Researcher: The target is a nuclear transport factor 2 family protein from Novosphingobium.

Target sequence: MRLTWQTLRDRAELLDCLTRYAQGVDQRSWPLYDSAFHESAQVEVPGYMDAALSFVAFREMLASTFDALRLSGQHLLGNMRAEIDGDSARTVTEFLATTLEQAEGGSLREVTPGLYIDDFRRIDGEWRIVRHAIVRKAADGAVIPFASPIADAVRATLATDWLAVAASH

Starting minibinder: MKEYVKKKIDILELVTEFMSKNGEIKEIRDYLVKKVKELKKEYEKYKNNEKKLEEIYEGLLEVIYILHKLLSI

Predicted structure:
């Protein structure tokens, strides 16, 4: 991707969009979470889910989980690589997600590294997520090793013809 | 309490049905689908009984915990 003033501004806006998602979840600010998504957006969890959830259904699952388990969570995002073509974009972003839960004998902290693979559209001057794919690399207590079904899911997710998919939206 | 439990049943039914039917998590998925269906039947039978609603909610917590460990996102 060639860096121009427009692509620099676009990259900043794409990262801000992902940041609103991450902070929305961590702070349980569902209006902030919603602001990251296009109204038709879908969330995918390759290797774990056979079908996509609407971003609203995914929000309800997250809200239910955090409330029920009284979790404390934090997402750190980095290493965002962006491909931008007009009003369409794809990012691959690394995340570290931490949660703290209370367990017998003390607190349990879990750390989950992974990738967000996101498709975006710019509509009415705003970038919004239309597809949010969550790919776990590994997790404490996870059964699935990095080099097995998750690696296959990563390859399948990335094998989608990006330019053809972006053009059709 | 009744509406709170119903909302959790609805979202967990959706999520567990969408879990992968193949591969390494199939057995866990099938367990969770069955568990949610059982809790849904109990809810329909006992939704006006606060003690039963608490028991149903405790069962839903098992489902939620397993999903958290698998999806941890």
């Amino acid at each position: 991707m060639r860096l121009t003033w427009q692509t620099l501004r676009d990259r900043a806006e794409l990262l801000d969009c992902l940041t609103r998602y991450a902070q929305g979840v961590d702070q349980r600010s569902w209006p902030l979470y919603d602001s990251a998504f296009h109204e038709s957006a879908q969330v995918e969890v390759p290797g774990y889910m056979d079908a996509a959830l609407s971003f609203v259904a995914f929000r309800e699952m997250l809200a239910s989980t955090f409330d029920a388990l009284r979790l404390s969570g934090q997402h750190l995002l980095g290493n965002m690589r962006a491909e931008i073509d007009g009003d369409s974009a794809r990012t691959v972003t690394e995340f570290l997600a931490t949660t703290l839960e209370q367990a017998e004998g003390g607190s349990l902290r879990e750390v989950t590294p992974g990738l967000y693979i996101d498709d975006f559209r710019r509509i009415d001057g705003e970038w919004r997520i239309v597809r949010h794919a969550i790919v776990r690399k590994a997790a404490d207590g996870a059964v699935i090793p990095f080099a097995s079904p998750i690696a296959d899911a990563v390859r399948a997710t990335l094998a989608t013809d990006w330019l053809a998919v972006a053009a059709s939206h | 309490m009744k509406e709170y439990v119903k909302k959790k049943i609805d979202i967990l039914e959706l999520v567990t049905e969408f879990m992968s039917k193949n591969g390494e998590i199939k057995e866990i998925r099938d367990y969770l689908v069955k568990k949610v269906k059982e809790l849904k039947k109990e809810y329909e039978k006992y939704k006006n009984n606060e003690k039963k609603l608490e028991e149903i909610y405790e069962g839903l917590l098992e489902v939620i915990y397993i999903l958290h460990k698998l999806l941890s996102i």

Modeller: Every structure and binding outcome here is a computed prediction, and none is an assay measurement.

Researcher: The first variant swaps in I11H and H68K on the binder. I11 packs against target A57, E60 and M61, and H68 against T65, L69, L71 and T99. What happens?

Modeller: A large predicted loss. K68 forms a salt bridge with target E110, and H11 hydrogen-bonds to the M61 backbone but leaves A57. Polar groups may suit these partly greasy surfaces poorly, though either swap could be responsible.

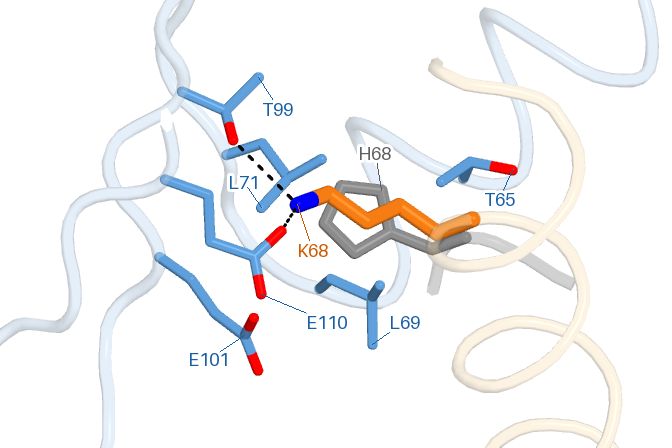
H68K is shown near target T65, L69, T99 and E110, with the old side chain gray, the new one orange and target residues blue. Dashes in these pictures mark polar contacts in a single prediction; some don't hold up in repeat predictions, and the text doesn't count them.

Researcher: What about I64A with S72Y? In the binder's third helix, I64 rests on target T65, A68 and L69, while loop residue S72 only grazes R136.

Modeller: The prediction is about level, so the start remains the running best. A64 keeps only T65, whereas Y72 reaches target V25, F66, H75 and T99 and hydrogen-bonds to D26. Added and lost packing may cancel.

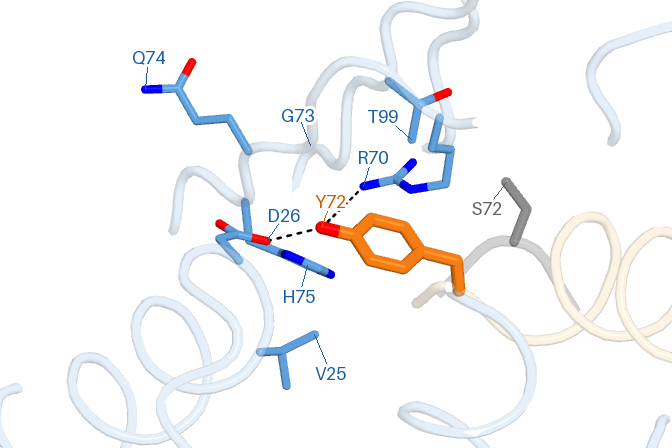
S72Y is shown with target V25, D26, H75 and T99.

Researcher: And V15A alone? V15, in the first helix, touches target M61.

Modeller: It comes out behind in the prediction. Alanine still touches M61, but probably fills the space beside it less well.

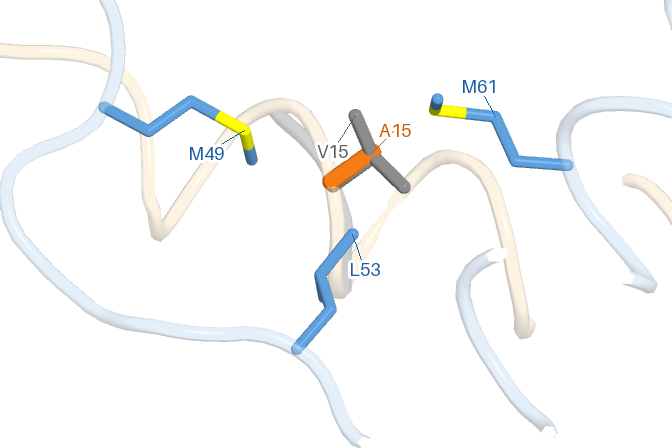
V15A is shown with target M49, L53 and M61.

Researcher: Next are Y4H, M19Y and Y65V. Y4 hydrogen-bonds to target D67, M19 brushes Y48, M49 and D50, and Y65 lies against L69.

Modeller: The predicted loss is large. No reliable binding arrangement emerges, so there are no new contacts to explain it.

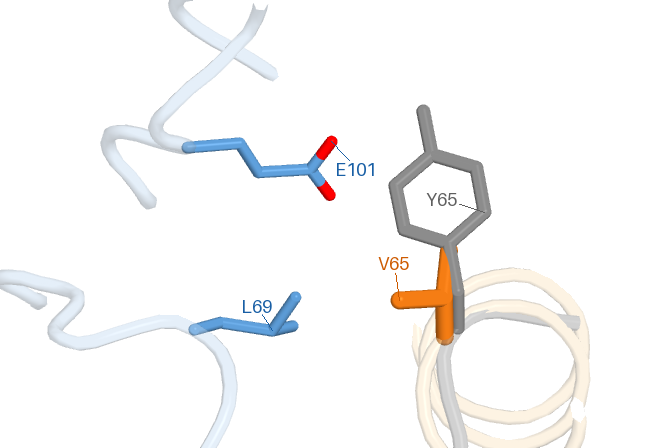
Y65V is shown with target L69 and E101.

Researcher: How do V15I and I73P fare? V15 meets target M61; the terminal I73 packs on I134 and R136, with a backbone hydrogen bond to H75.

Modeller: They give a predicted loss. I15 adds target M49, and P73 keeps the H75 bond while trading I134 for F95 and T112. Those contacts don't explain the decline.

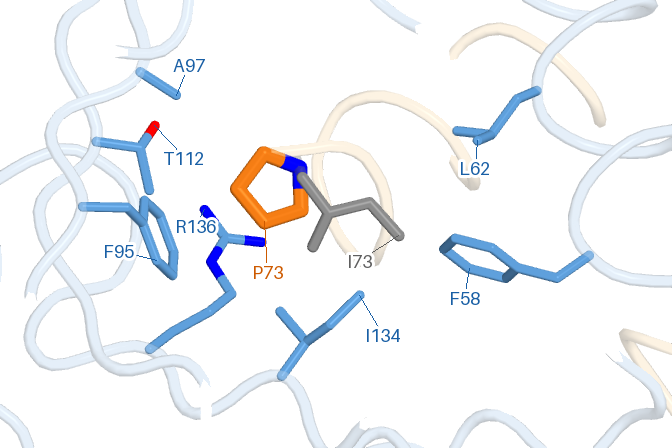
I73P is shown with target F95, T112, I134 and R136.

Researcher: Then I64F with K69L? I64 contacts target T65, A68 and L69, and binder K69 makes a salt bridge with E110.

Modeller: This variant falls far behind in the prediction, with no dependable placement on the target. Leucine cannot form that bridge, and phenylalanine might crowd the target's helix, but both explanations are guesses.

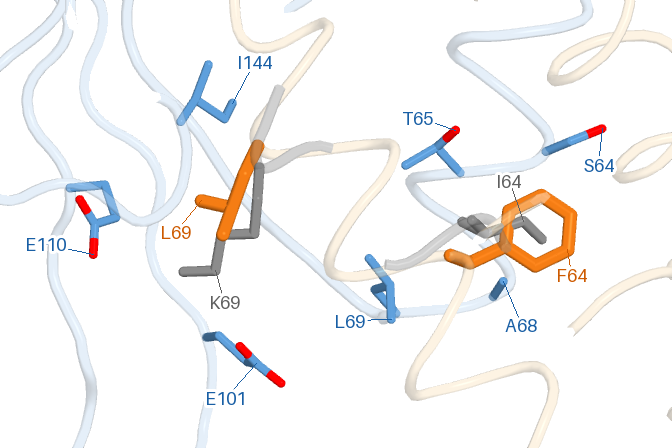
K69L and I64F are shown with target T65, A68, L69 and E110.

Researcher: Suppose I11H comes with S20R and K69R. I11 sits on target A57, E60 and M61, S20 hydrogen-bonds to D50 and the Y48 backbone, and K69 pairs with E110.

Modeller: A large predicted loss, and the binder's position is uncertain. Both variants carrying I11H fare badly, which casts suspicion on it without isolating it.

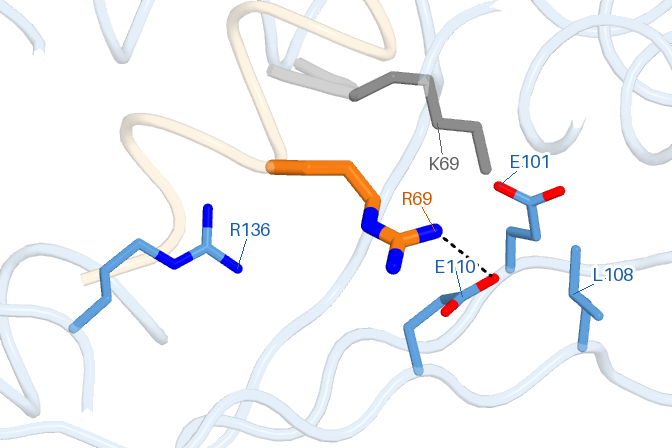
K69R is shown with target E101, L108, E110 and R136.

Researcher: What do K8E and L71E do? K8 hydrogen-bonds to target S64, and the binder's L71 nestles against Y48 and M61.

Modeller: The pair comes out behind in the prediction. E8 keeps the S64 bond. E71 makes a backbone hydrogen bond to target R136 but abandons Y48 and M61, suggesting that a charge is unwelcome in this hydrophobic patch.

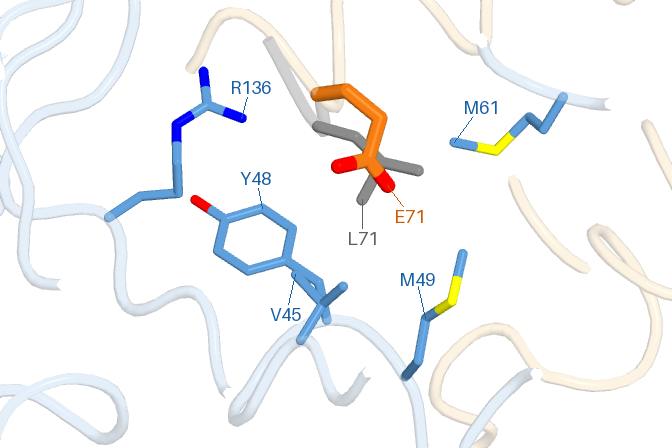
L71E is shown with target Y48, M49, M61 and R136.

Researcher: And L14F with K69R? L14 leans on target L53, and K69 has its bridge to E110.

Modeller: The result is a predicted loss. R69 keeps the bridge and F14 keeps L53, but binder I11 loses target A57 and E60. The bulkier ring may be nudging the first helix away.

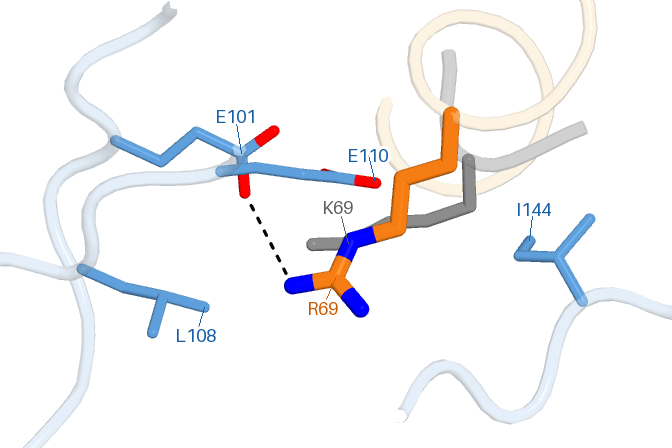
K69R is shown with target E101, E110 and I144.

Researcher: Now take K7R, K8G and I25A. K7 forms a salt bridge with target E60, K8 bonds to S64, and I25, in the second helix, packs against Y48.

Modeller: Together they fall behind in the prediction. None of the new residues holds a lasting target contact, so lost polar bonds, lost packing or both could be the cause.

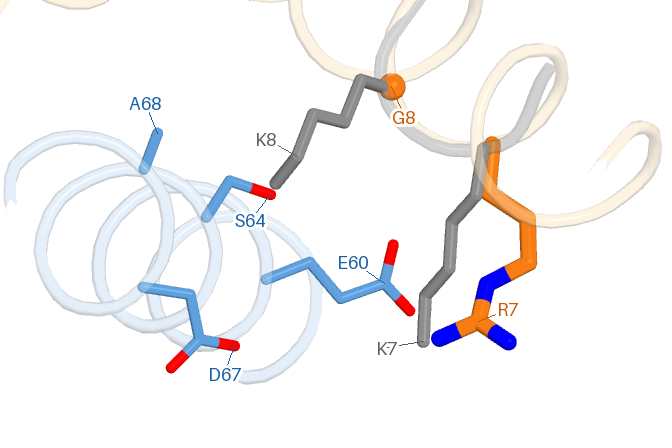
K8G and K7R are shown with target E60, S64 and D67.

Researcher: What if L14K alone replaces the leucine touching target L53?

Modeller: That brings a predicted loss. Lysine finds no stable partner, and binder I11 slips off target A57. The surface around L53 appears to prefer a hydrophobic neighbour.

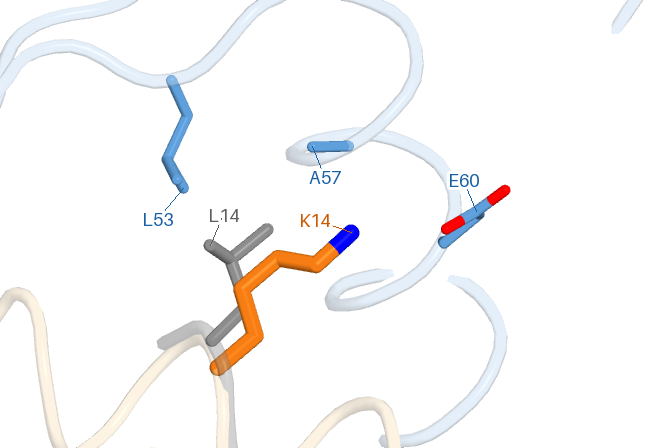
L14K is shown with target L53, A57 and E60.

Researcher: How about H68F with S72P? H68 lies against target T65, L69, L71 and T99, and S72 scarcely reaches R136.

Modeller: This is a predicted gain, and it becomes the running best. F68 keeps the same neighbours with a less polar ring. P72 packs on target V45, I134 and R136, while binder I73 picks up L62, F66 and a backbone bond to Y21. Proline may hold the tail in a useful shape, but the swaps' contributions can't be separated.

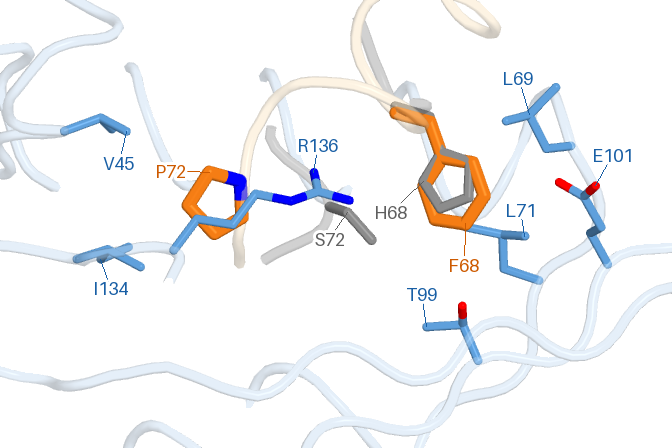
H68F and S72P are shown with target V45, L69, T99, I134 and R136.

Researcher: On that design, what of K21E, E24Y and I25D? K21's backbone bonds to target D50, E24 skims I144, P145 and S148, and I25 rests on Y48.

Modeller: They come out far behind in the prediction. E21 keeps its bond and Y24 finds target I150, but D25 hardly meets Y48, and binder L70 loses it too. Uncovering that ring may be costly, as may placing an acid near D50.

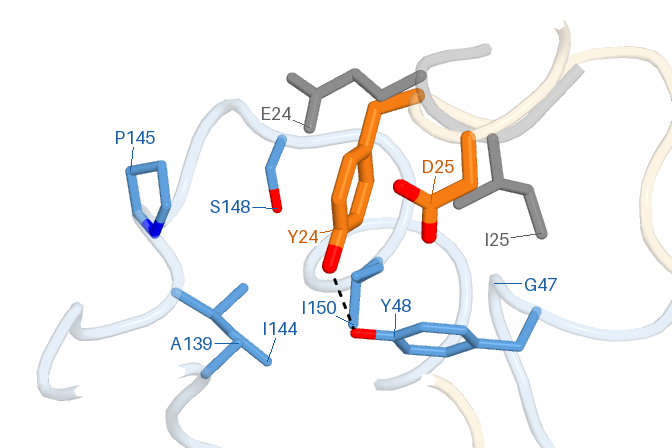
E24Y and I25D are shown with target Y48, I144, P145 and I150.

Researcher: And F18G alone? F18 ends the first helix, covering target A51, A52 and L53 and bonding backbone to backbone with D50.

Modeller: It comes out ahead in the prediction and is carried forward. G18 keeps the D50 bond and adds one to the A51 backbone, while binder V15 and M19 now pack on target M49. Glycine's small size and flexibility probably let the backbones fit more closely.

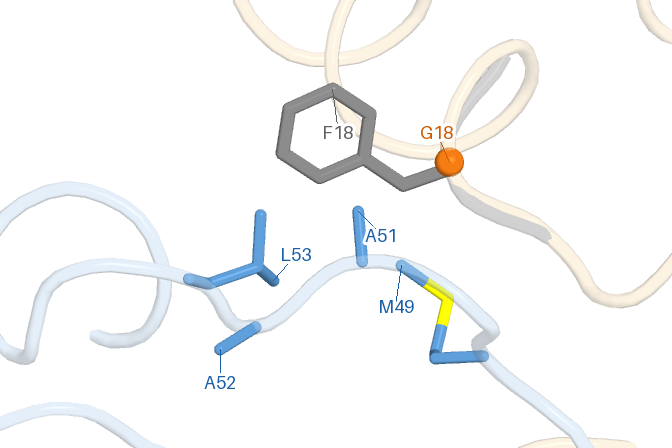
F18G is shown with target M49, A51, A52 and L53.

Researcher: Next come Y4E, E42L and L71F. Y4 bonds to target D67, E42 has no regular partner, and L71 now touches Y48 and M49.

Modeller: A predicted gain makes this the running best. F71 spans target Y48, M49, M61 and F66, and binder L67 and F68 also reach F66. Neither E4 nor L42 engages the target steadily, so fuller hydrophobic packing by F71 is the likeliest reason, though it isn't isolated.

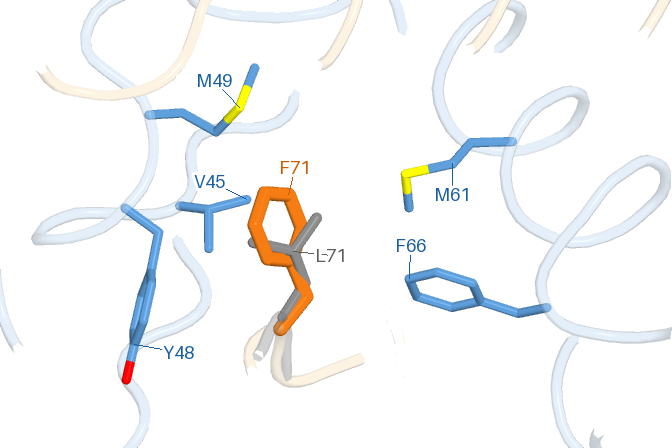
L71F is shown with target Y48, M49, M61 and F66.

Researcher: What about K21Y, E24S and P72Q? K21's backbone bonds to target D50, E24 touches P145, and P72 sits among V45, Y48, I134 and R136.

Modeller: The prediction shows a large loss, and the binder shifts. Its Y21 keeps the D50 bond, but S24 only brushes P145. Q72 leaves proline's site to hydrogen-bond with target E110 and T112, and binder L67 loses F66. Giving up proline's packing and rigidity may contribute.

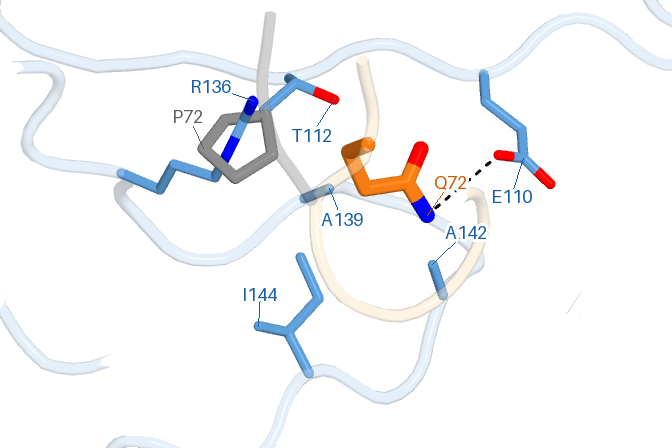
P72Q is shown with target E110, T112, R136 and I144, with the old binder overlaid on the new pose.

Researcher: Which design is best overall?

Modeller: The one carrying Y4E, F18G, E42L, H68F, L71F and S72P. It comes out far ahead of the start in the prediction, with a confidently modelled interface.

Final sequence: MKEEVKKKIDILELVTEGMSKNGEIKEIRDYLVKKVKELKKLYEKYKNNEKKLEEIYEGLLEVIYILFKLFPI

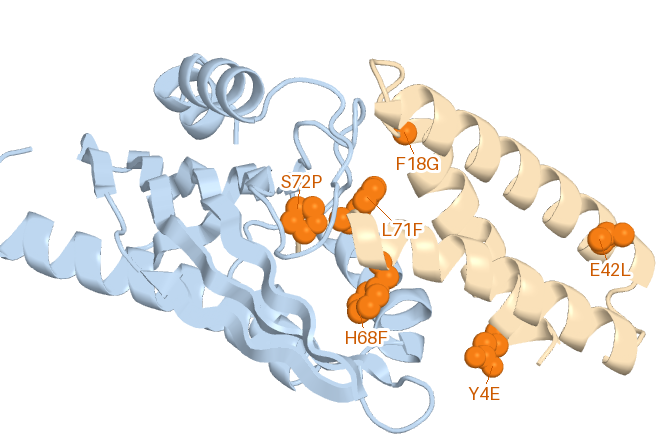
The whole final complex shows the target in pale blue, the binder in pale orange and the changed side chains as orange spheres.

Researcher: What does this target want from a binder?

Modeller: The predictions favor hydrophobic packing around target Y48, M49, M61 and F66, with phenylalanine at binder position 71 and isoleucine at 25. Alongside, they favor phenylalanine at 68 against target F66 and L69, and proline at 72 against V45 and I134, though these swaps all appear in combinations.

On the binder's first helix, they favor I11, L14 and V15 against target A57, L53 and M61, then glycine at 18 for backbone pairing with D50 and A51. Binder S20 continues that pairing with Y48, and K69 supplies a positive charge for target E101 and E110.

The predictions argue against lysine at binder position 14 and alanine at 15. Less certainly, they disfavor histidine at 11, acids at 25 or 71, and trading snug packing for extra polar bonds.